# Shaping a nanobody against an MmcQ/YjbR family protein

The target, an MmcQ/YjbR family DNA-binding protein from Alphaproteobacteria: MTRDEFRTLALSFAGTTQAPHFDRTAFKAKRIFATLAADGRSANLLLTPEEQEFFSAVNPAGFRRLANKWGDQGWTCATLADVDAGLMRDVLAKAWHLASPSKPVRPRRK

The starting nanobody (VHH): DVQLQESGGGLVQAGGSLRLSCAASGSVLSFSVMGWWRQAPGKEREFVARIMSSGSTYLADSVKGRFTISIDSAENTLALQMNRLKPEDTAVYYCFAFRGNAYWGQGTQVTVSS

Folding the sequences together gives this model.
């Protein structure tokens, strides 16, 4: 997917705004859930470590963990050209959910 | 809530073939990605293959050239054609699908005898 397609998709989630974030564009709900690189080729996504492992295995060309402590916590780099729009929509929905402005996020099964 | 049901597992001799199928309670075309993982006794789960809604496929190196993944939209199933099976392919094979969440089947046993 292209940079413009990614931006449009990220902004489609309820309560999402964009703003500069260092040399990137940040997409924020209650917190930042995605950042778009300046060159428009990649985006960093807020995922859980379990989601990061899953998507990196399923699409290693499209997803890799960040090589830092943020990556250890689940932040994941997506290469936009190597991720289909349908898959990116689903992954961004997971990231947006983690950054949700109001949260009955407590595990209901506990 | 999505239900996935694998079928087609069984016992086969090395060099043989099996075709696994995965039926979904919703349209197979509604998932962003579908595929297969496997788990052999005493080992961690291993990625096998996936197909994206675009039709793009990716297979693990250990099965590339032997396995083929496809969607049959008319039968609403995901398929894994497994050729030139080896004893190392012995595992429980799990269908997965992704649409907002990951959904998993119960697994089907594949046993390849030497």
């Amino acid at each position: 997917m292209t940079r413009d397609e990614f931006r449009t998709l990220a902004l489609s989630f309820a309560g999402t705004t964009q703003a500069p974030h260092f040399d990137r564009t940040a997409f924020k709900a209650k917190r930042i859930f995605a950042t778009l690189a300046a060159d428009g080729r990649s985006a960093n996504l807020l995922l859980t470590p379990e989601e990061q492992e899953f998507f990196s295995a399923v699409n290693p060309a499209g997803f890799r963990r960040l090589a830092n402590k943020w990556g250890d916590q689940g932040w994941t780099c997506a290469t936009l050209a190597d991720v289909d729009a349908g898959l990116m929509r689903d992954v961004l929905a997971k990231a947006w959910h983690l950054a949700s402005p109001s949260k009955p996020v407590r595990p209901r099964r506990k | 809530d999505v239900q996935l049901q694998e079928s087609g597992g069984g016992l086969v001799q090395a060099g043989g073939s099996l075709r696994l199928s995965c039926a979904a309670s919703g349209s197979v075309l509604s998932f962003s990605v579908m595929g297969w993982w496997r788990q052999a006794p005493g080992k961690e789960r291993e990625f096998v293959a996936r197909i994206m809604s675009s039709g793009s496929t990716y297979l693990a190196d250990s099965v590339k050239g032997r396995f083929t993944i496809s969607i049959d939209s008319a039968e609403n199933t995901l398929a894994l054609q497994m050729n030139r099976l080896k004893p190392e392919d012995t595992a429980v094979y799990y269908c997965f699908a992704f649409r907002g969440n990951a959904y998993w089947g119960q697994g089907t046993q594949v046993t390849v005898s030497s």

The site spans two helical stretches of the target. One presents hydrophobic F54, F55, A57 and V58 beside several glutamates, then leads into a loop at N59 and P60. The other carries G86, L87, D90, V91 and K94.

All structures and binding effects here are predicted by computation, and none is measured at the bench. Numbering is sequential along each chain and follows no antibody scheme. Each variant changes nanobody residues in the incumbent, the best design so far, and is compared with it.

## CDR2 and CDR3

Q: What happens with Y58->N and R99->L? The tyrosine rests on target P60, while the arginine only grazes target D90.

A: The variant ranks far worse. It cannot be placed reliably on the target, so contacts cannot explain the loss.

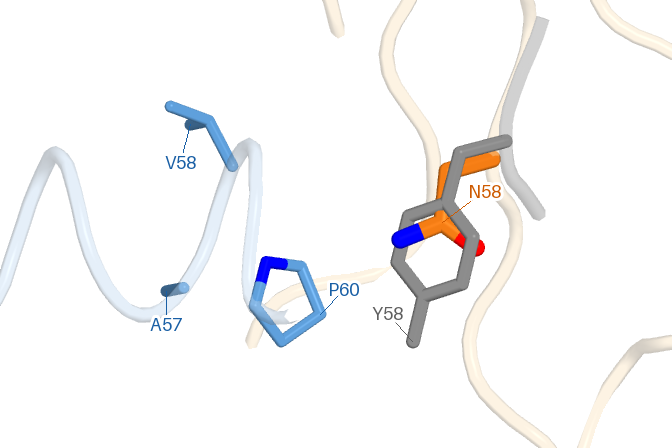
Y58->N near target A57, V58 and P60, with the old side chain gray, the new one orange and target residues blue. Throughout, dashed lines are the polar contacts of just the one model drawn; the description keeps to bonds found in a majority of the models.

Q: What about Y58->H with F98->Y? Y58 meets target P60, and F98 lies against target F54, F55, D90 and K94.

A: Predicted binding is essentially unchanged, and the incumbent stays. Both new rings keep the old contacts except K94, suggesting that these aromatic replacements are tolerated here.

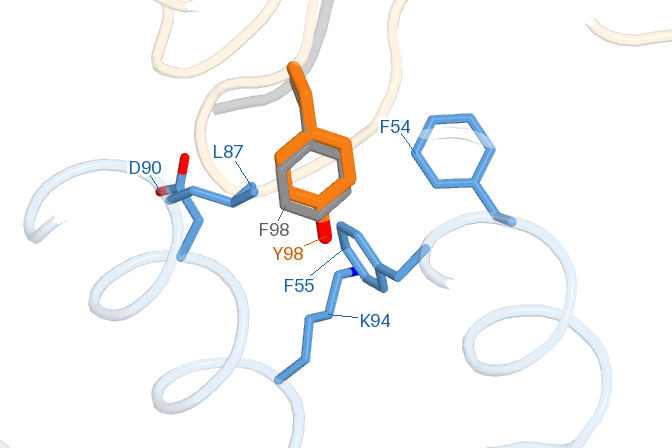
F98->Y among target F54, F55, L87, D90 and K94.

Q: How do F96->Y and F98->L fare? F96 touches target F54 and V58, and F98 spans both helices.

A: The modelled interface deteriorates. Y96 keeps its partners, but L98 reaches only target F55 and D90, perhaps because leucine covers less surface than a ring.

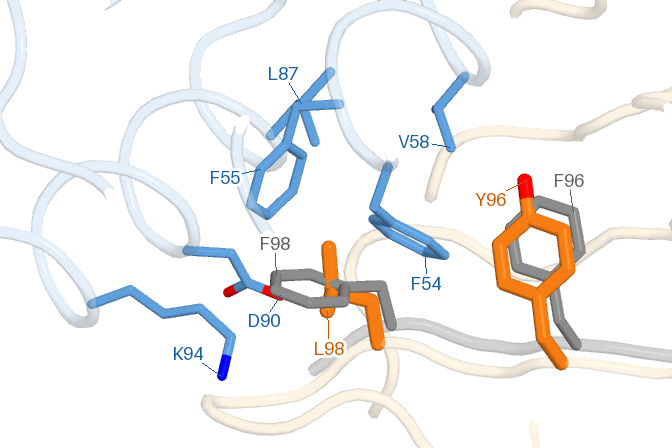
F96->Y and F98->L with target F54, F55, V58, L87, D90 and K94.

Q: What does A102->I do, where the CDR3 alanine makes no consistent target contact?

A: Predicted binding is greatly improved, and this variant becomes the incumbent. I102 settles against target E51 and F54, probably burying hydrophobic surface that alanine cannot reach. Nearby, binder F98 gains target L87, though it and N101 lose target K94.

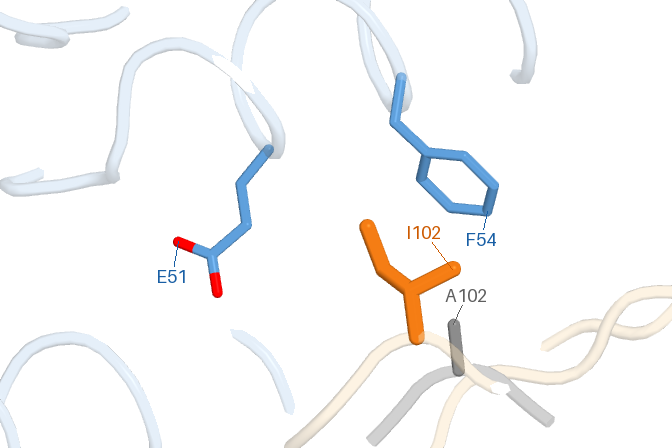
A102->I beside target E51 and F54.

Q: What follows from F96->L and R99->N? F96 contacts target F54 and V58, and R99 brushes target D90.

A: The pair is predicted to be very harmful. N99 still brushes D90, but L96 loses V58 and binder W104 loses target F54, which suggests poorer coverage of the hydrophobic patch.

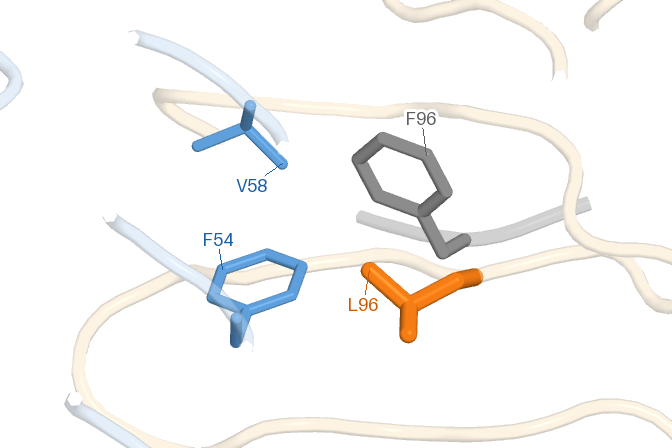
F96->L beside target F54 and V58.

## CDR3 position 102 and its surroundings

Q: What is the effect of I102->E, given that isoleucine touches target E51 and F54?

A: It ranks far worse. E102 retains only F54. A carboxylate likely suits that nonpolar ring poorly and may be repelled by target E51.

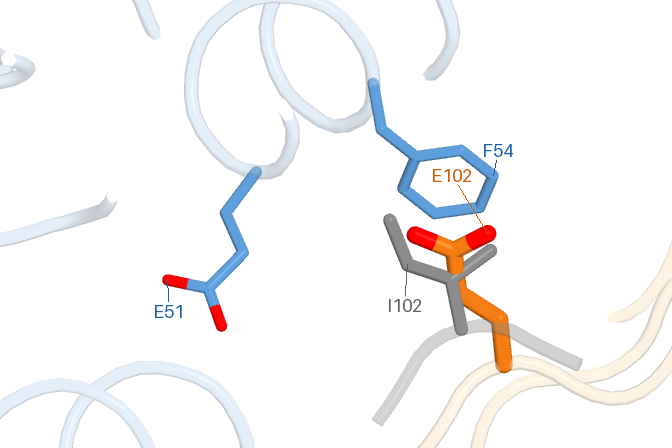
I102->E beside target E51 and F54.

Q: And S54->D with I102->L? Binder S54 hydrogen-bonds to target D84, while I102 meets target E51 and F54.

A: Predicted binding is sharply reduced. D54 puts a negative charge near D84, and L102 misses E51. Repulsion, altered shape or both could be responsible.

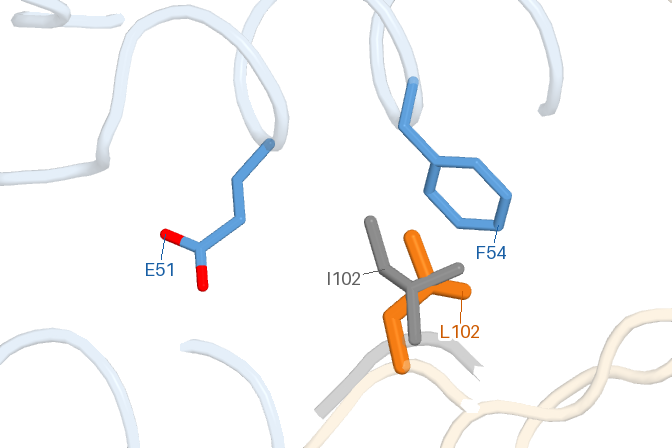
I102->L beside target E51 and F54.

Q: How does I102->Y compare, replacing the same side chain on target E51 and F54?

A: The modelled interface deteriorates markedly. Y102 touches target F54 and F55, but binder F98 loses target V91. The larger ring may disturb neighboring packing.

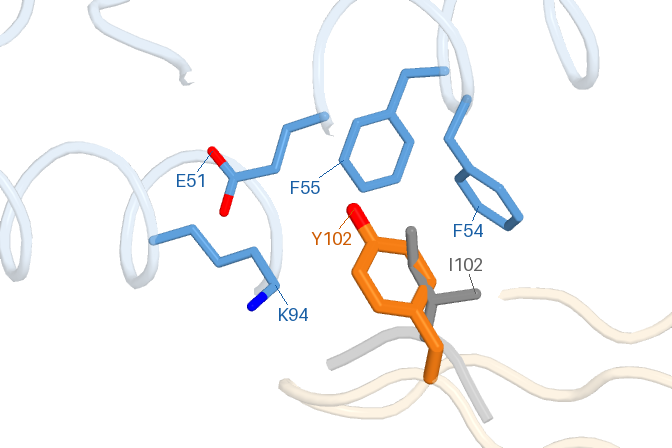
I102->Y with target E51, F54, F55 and K94.

## Across the three CDRs

Q: What comes of S32->N with I102->L? In CDR1, S32 touches target L87 and hydrogen-bonds to D90; I102 sits on target E51 and F54.

A: This variant ranks worse. N32 keeps only L87 and L102 only F54, so either change could contribute.

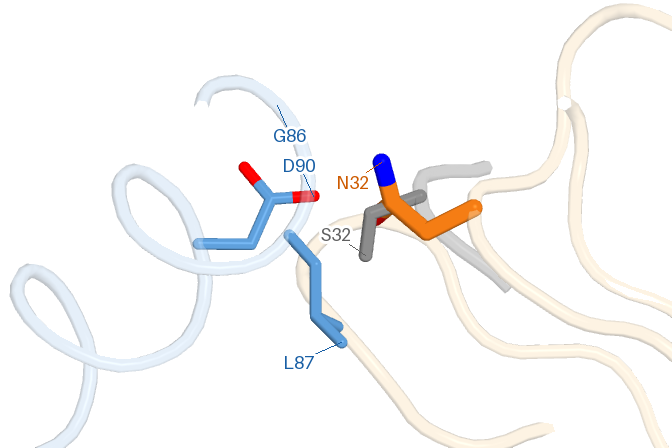
S32->N near target G86, L87 and D90.

Q: What about Y58->S and F98->R? Y58 rests on target P60, and F98 now contacts target F55, L87, D90 and V91.

A: Predicted binding is greatly reduced, and no dependable model of the complex emerges. Burying a charge among largely nonpolar residues may be costly, but removing the tyrosine could matter too.

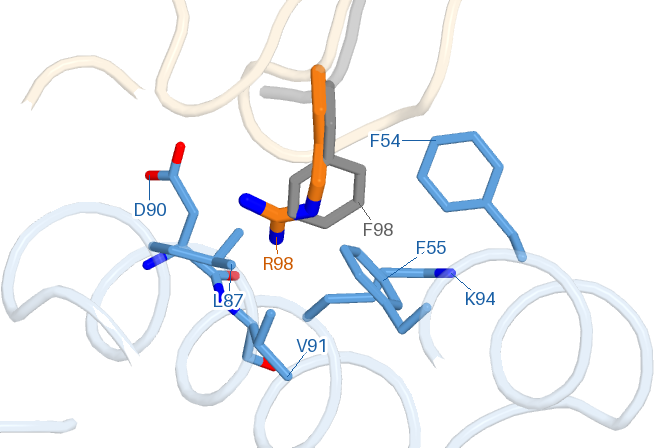
F98->R, laid onto the earlier design's pose, with target F54, F55, L87, D90, V91 and K94.

Q: How do R50->K and G100->A fare? R50 lies against target V58 and hydrogen-bonds to its backbone; G100 skims target D90 and K94.

A: They rank far worse. The nanobody's placement is too uncertain for contacts to supply a reason.

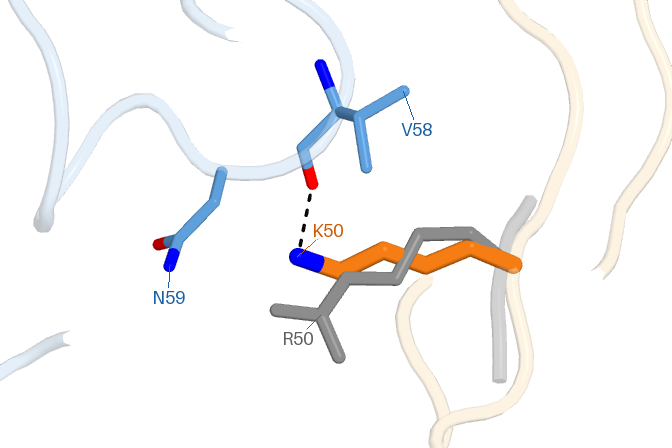
R50->K near target V58 and N59.

Q: What happens with S32->K and V33->I? S32 touches target L87 and hydrogen-bonds to D90, while V33 grazes target V58 and L87.

A: The modelled interface improves, and both changes enter the incumbent. K32 forms a salt bridge with target D90 and a hydrogen bond to the G86 backbone, while binder G100 and N101 bond to target K94. I33 still makes little contact, so lysine seems the likelier contributor, though neither change is tested alone.

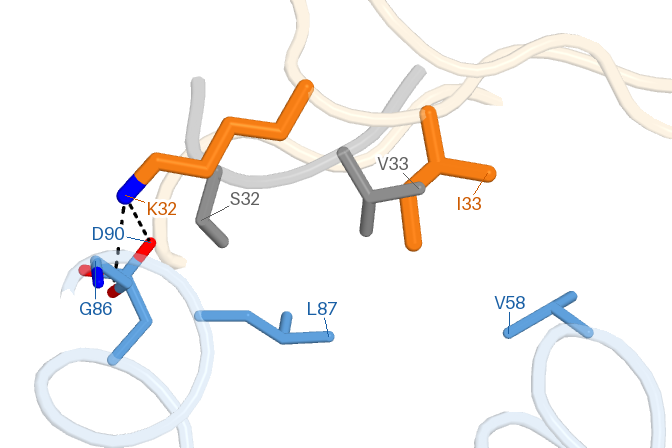
S32->K and V33->I with target V58, G86, L87 and D90.

Q: What do R50->F and F98->Y do? R50 bonds to the backbone of target V58, and F98 touches target F54, F55, L87 and D90.

A: Together they are predicted to be very harmful. F50 touches V58 but cannot make the hydrogen bond, and Y98 keeps only F54 and F55. The earlier tolerance of Y98 casts suspicion on F50, although the surrounding design differs.

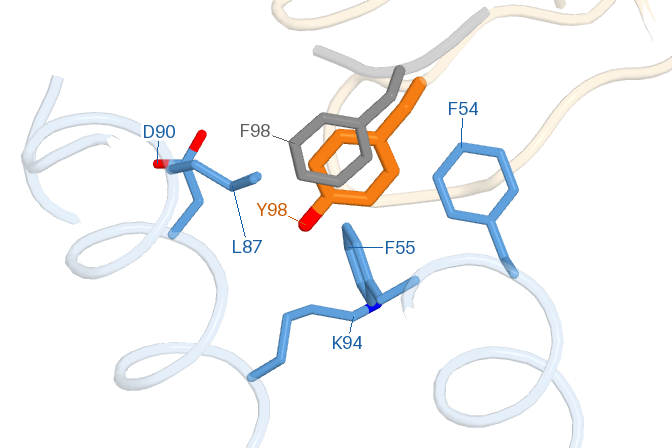
F98->Y among target F54, F55, L87, D90 and K94.

Q: And R50->T with F98->M, starting from those same contacts?

A: The variant ranks far worse. T50 preserves the backbone bond, but M98 loses target F54, and the salt bridges to target D90 and E53 disappear. Keeping that one hydrogen bond is apparently insufficient.

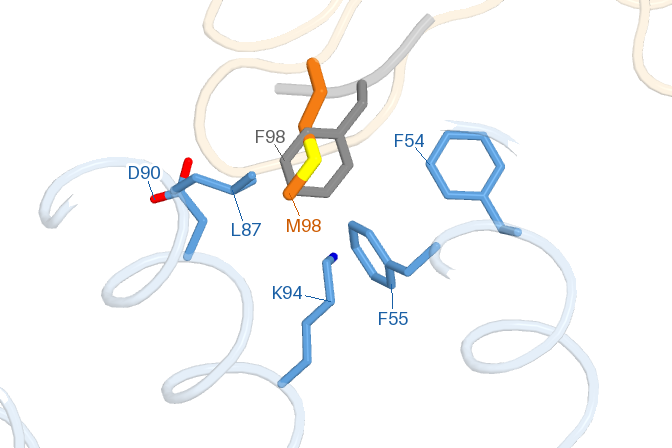
F98->M among target F54, F55, L87, D90 and K94.

Q: What follows from F98->L and G100->N? F98 spans both helices, and the G100 backbone hydrogen-bonds to target K94.

A: Predicted binding is reduced. N100 keeps the bond, whereas L98 loses target L87 and D90, again suggesting that leucine has too little reach.

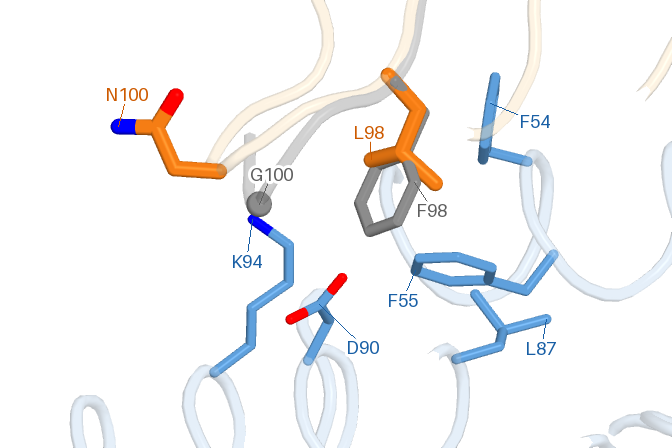
F98->L and G100->N with target F54, F55, L87, D90 and K94.

## Around target G86, L87 and D90

Q: How do K32->H and S54->D fare? K32 bonds to target G86 and D90, while binder S54 now has no consistent contact.

A: The pair ranks better and is carried forward. H32 hydrogen-bonds to the same two residues while nestling against G86, L87 and D90, so its ring plausibly adds a closer fit. Binder D54 makes no lasting contact, and its contribution is unknown.

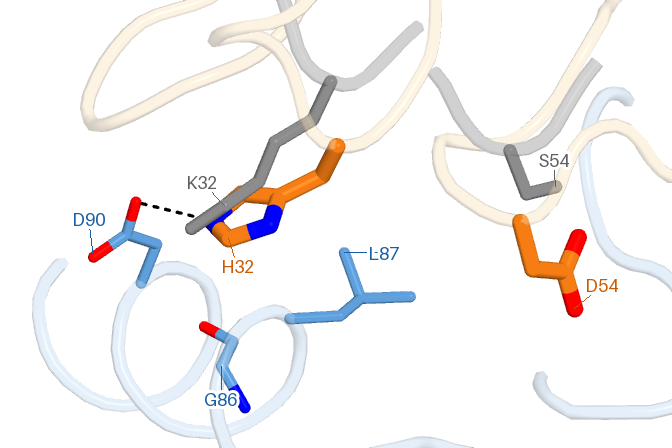
K32->H and S54->D with target G86, L87 and D90.

Q: What does F98->S do, where the ring now touches target F54, F55, L87, D90, V91 and K94?

A: The modelled interface deteriorates severely. S98 offers just a hydrogen bond to D90, which apparently cannot replace broad packing between the helices.

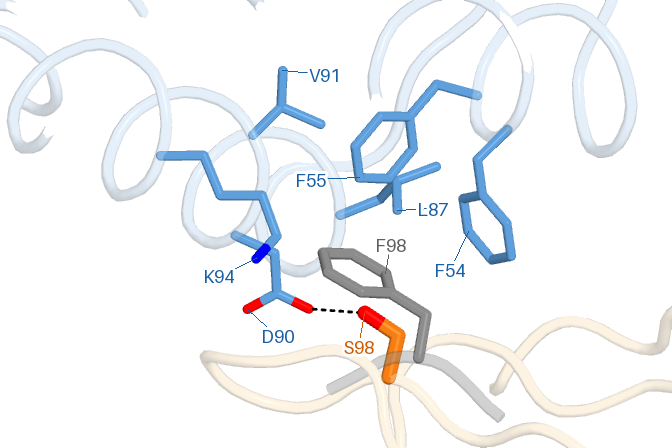
F98->S among target F54, F55, L87, D90, V91 and K94.

Q: What about H32->S, replacing the ring on target G86, L87 and D90 with the starting residue?

A: It ranks far worse. S32 keeps L87 and the D90 hydrogen bond but loses G86 entirely. This single change supports a role for histidine's extra reach.

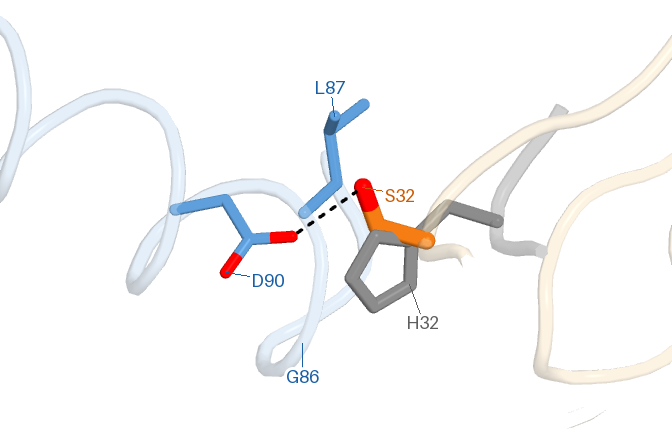
H32->S near target G86, L87 and D90.

Q: What comes of H32->N with I102->L? H32 contacts target G86, L87 and D90, and I102 now lies on target F54 and F55.

A: Predicted binding is greatly reduced. N32 merely grazes D90 and L102 keeps only F54, so both ends of the site probably suffer.

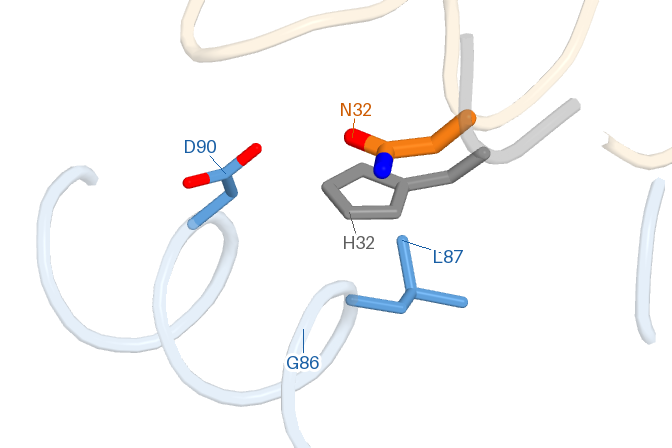
H32->N near target G86, L87 and D90.

## The whole interface

The best design carries S32->H, V33->I, S54->D and A102->I. It ranks far better than the start, and its interface is modelled with confidence.

Its sequence: DVQLQESGGGLVQAGGSLRLSCAASGSVLSFHIMGWWRQAPGKEREFVARIMSDGSTYLADSVKGRFTISIDSAENTLALQMNRLKPEDTAVYYCFAFRGNIYWGQGTQVTVSS

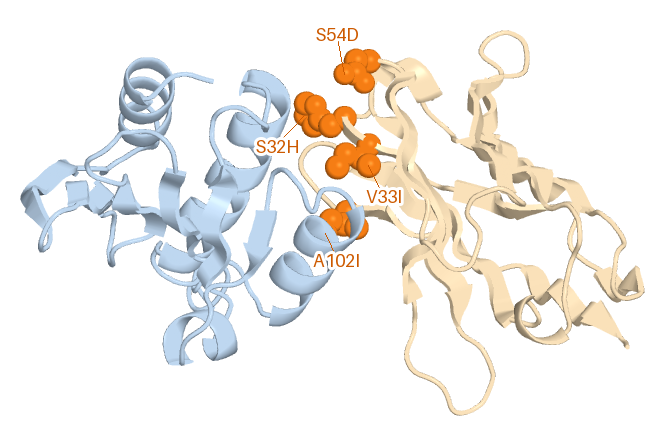
The final complex, with the target pale blue, the binder pale orange and side chains that differ from the start as orange spheres.

The predictions favor a broad hydrophobic cover over target F54, F55, A57 and V58, supplied by binder W37, F47, F96, F98, I102 and W104. Position 98 does best with an aromatic ring spanning both helices. At 102, isoleucine outranks alanine, glutamate and tyrosine, and every paired variant containing leucine there also ranks lower.

Around this core, the models favor histidine at 32, combining packing with hydrogen bonds to target G86 and D90. They also retain binder R50 on the target V58 backbone, a ring at 58 on target P60, N101 on target K94 and R45 paired with target E53.

The predictions argue against small or charged residues at 98, trimming the aromatic core, short polar side chains at 32, and acidic groups that end up close to target E51 or, less certainly, D84.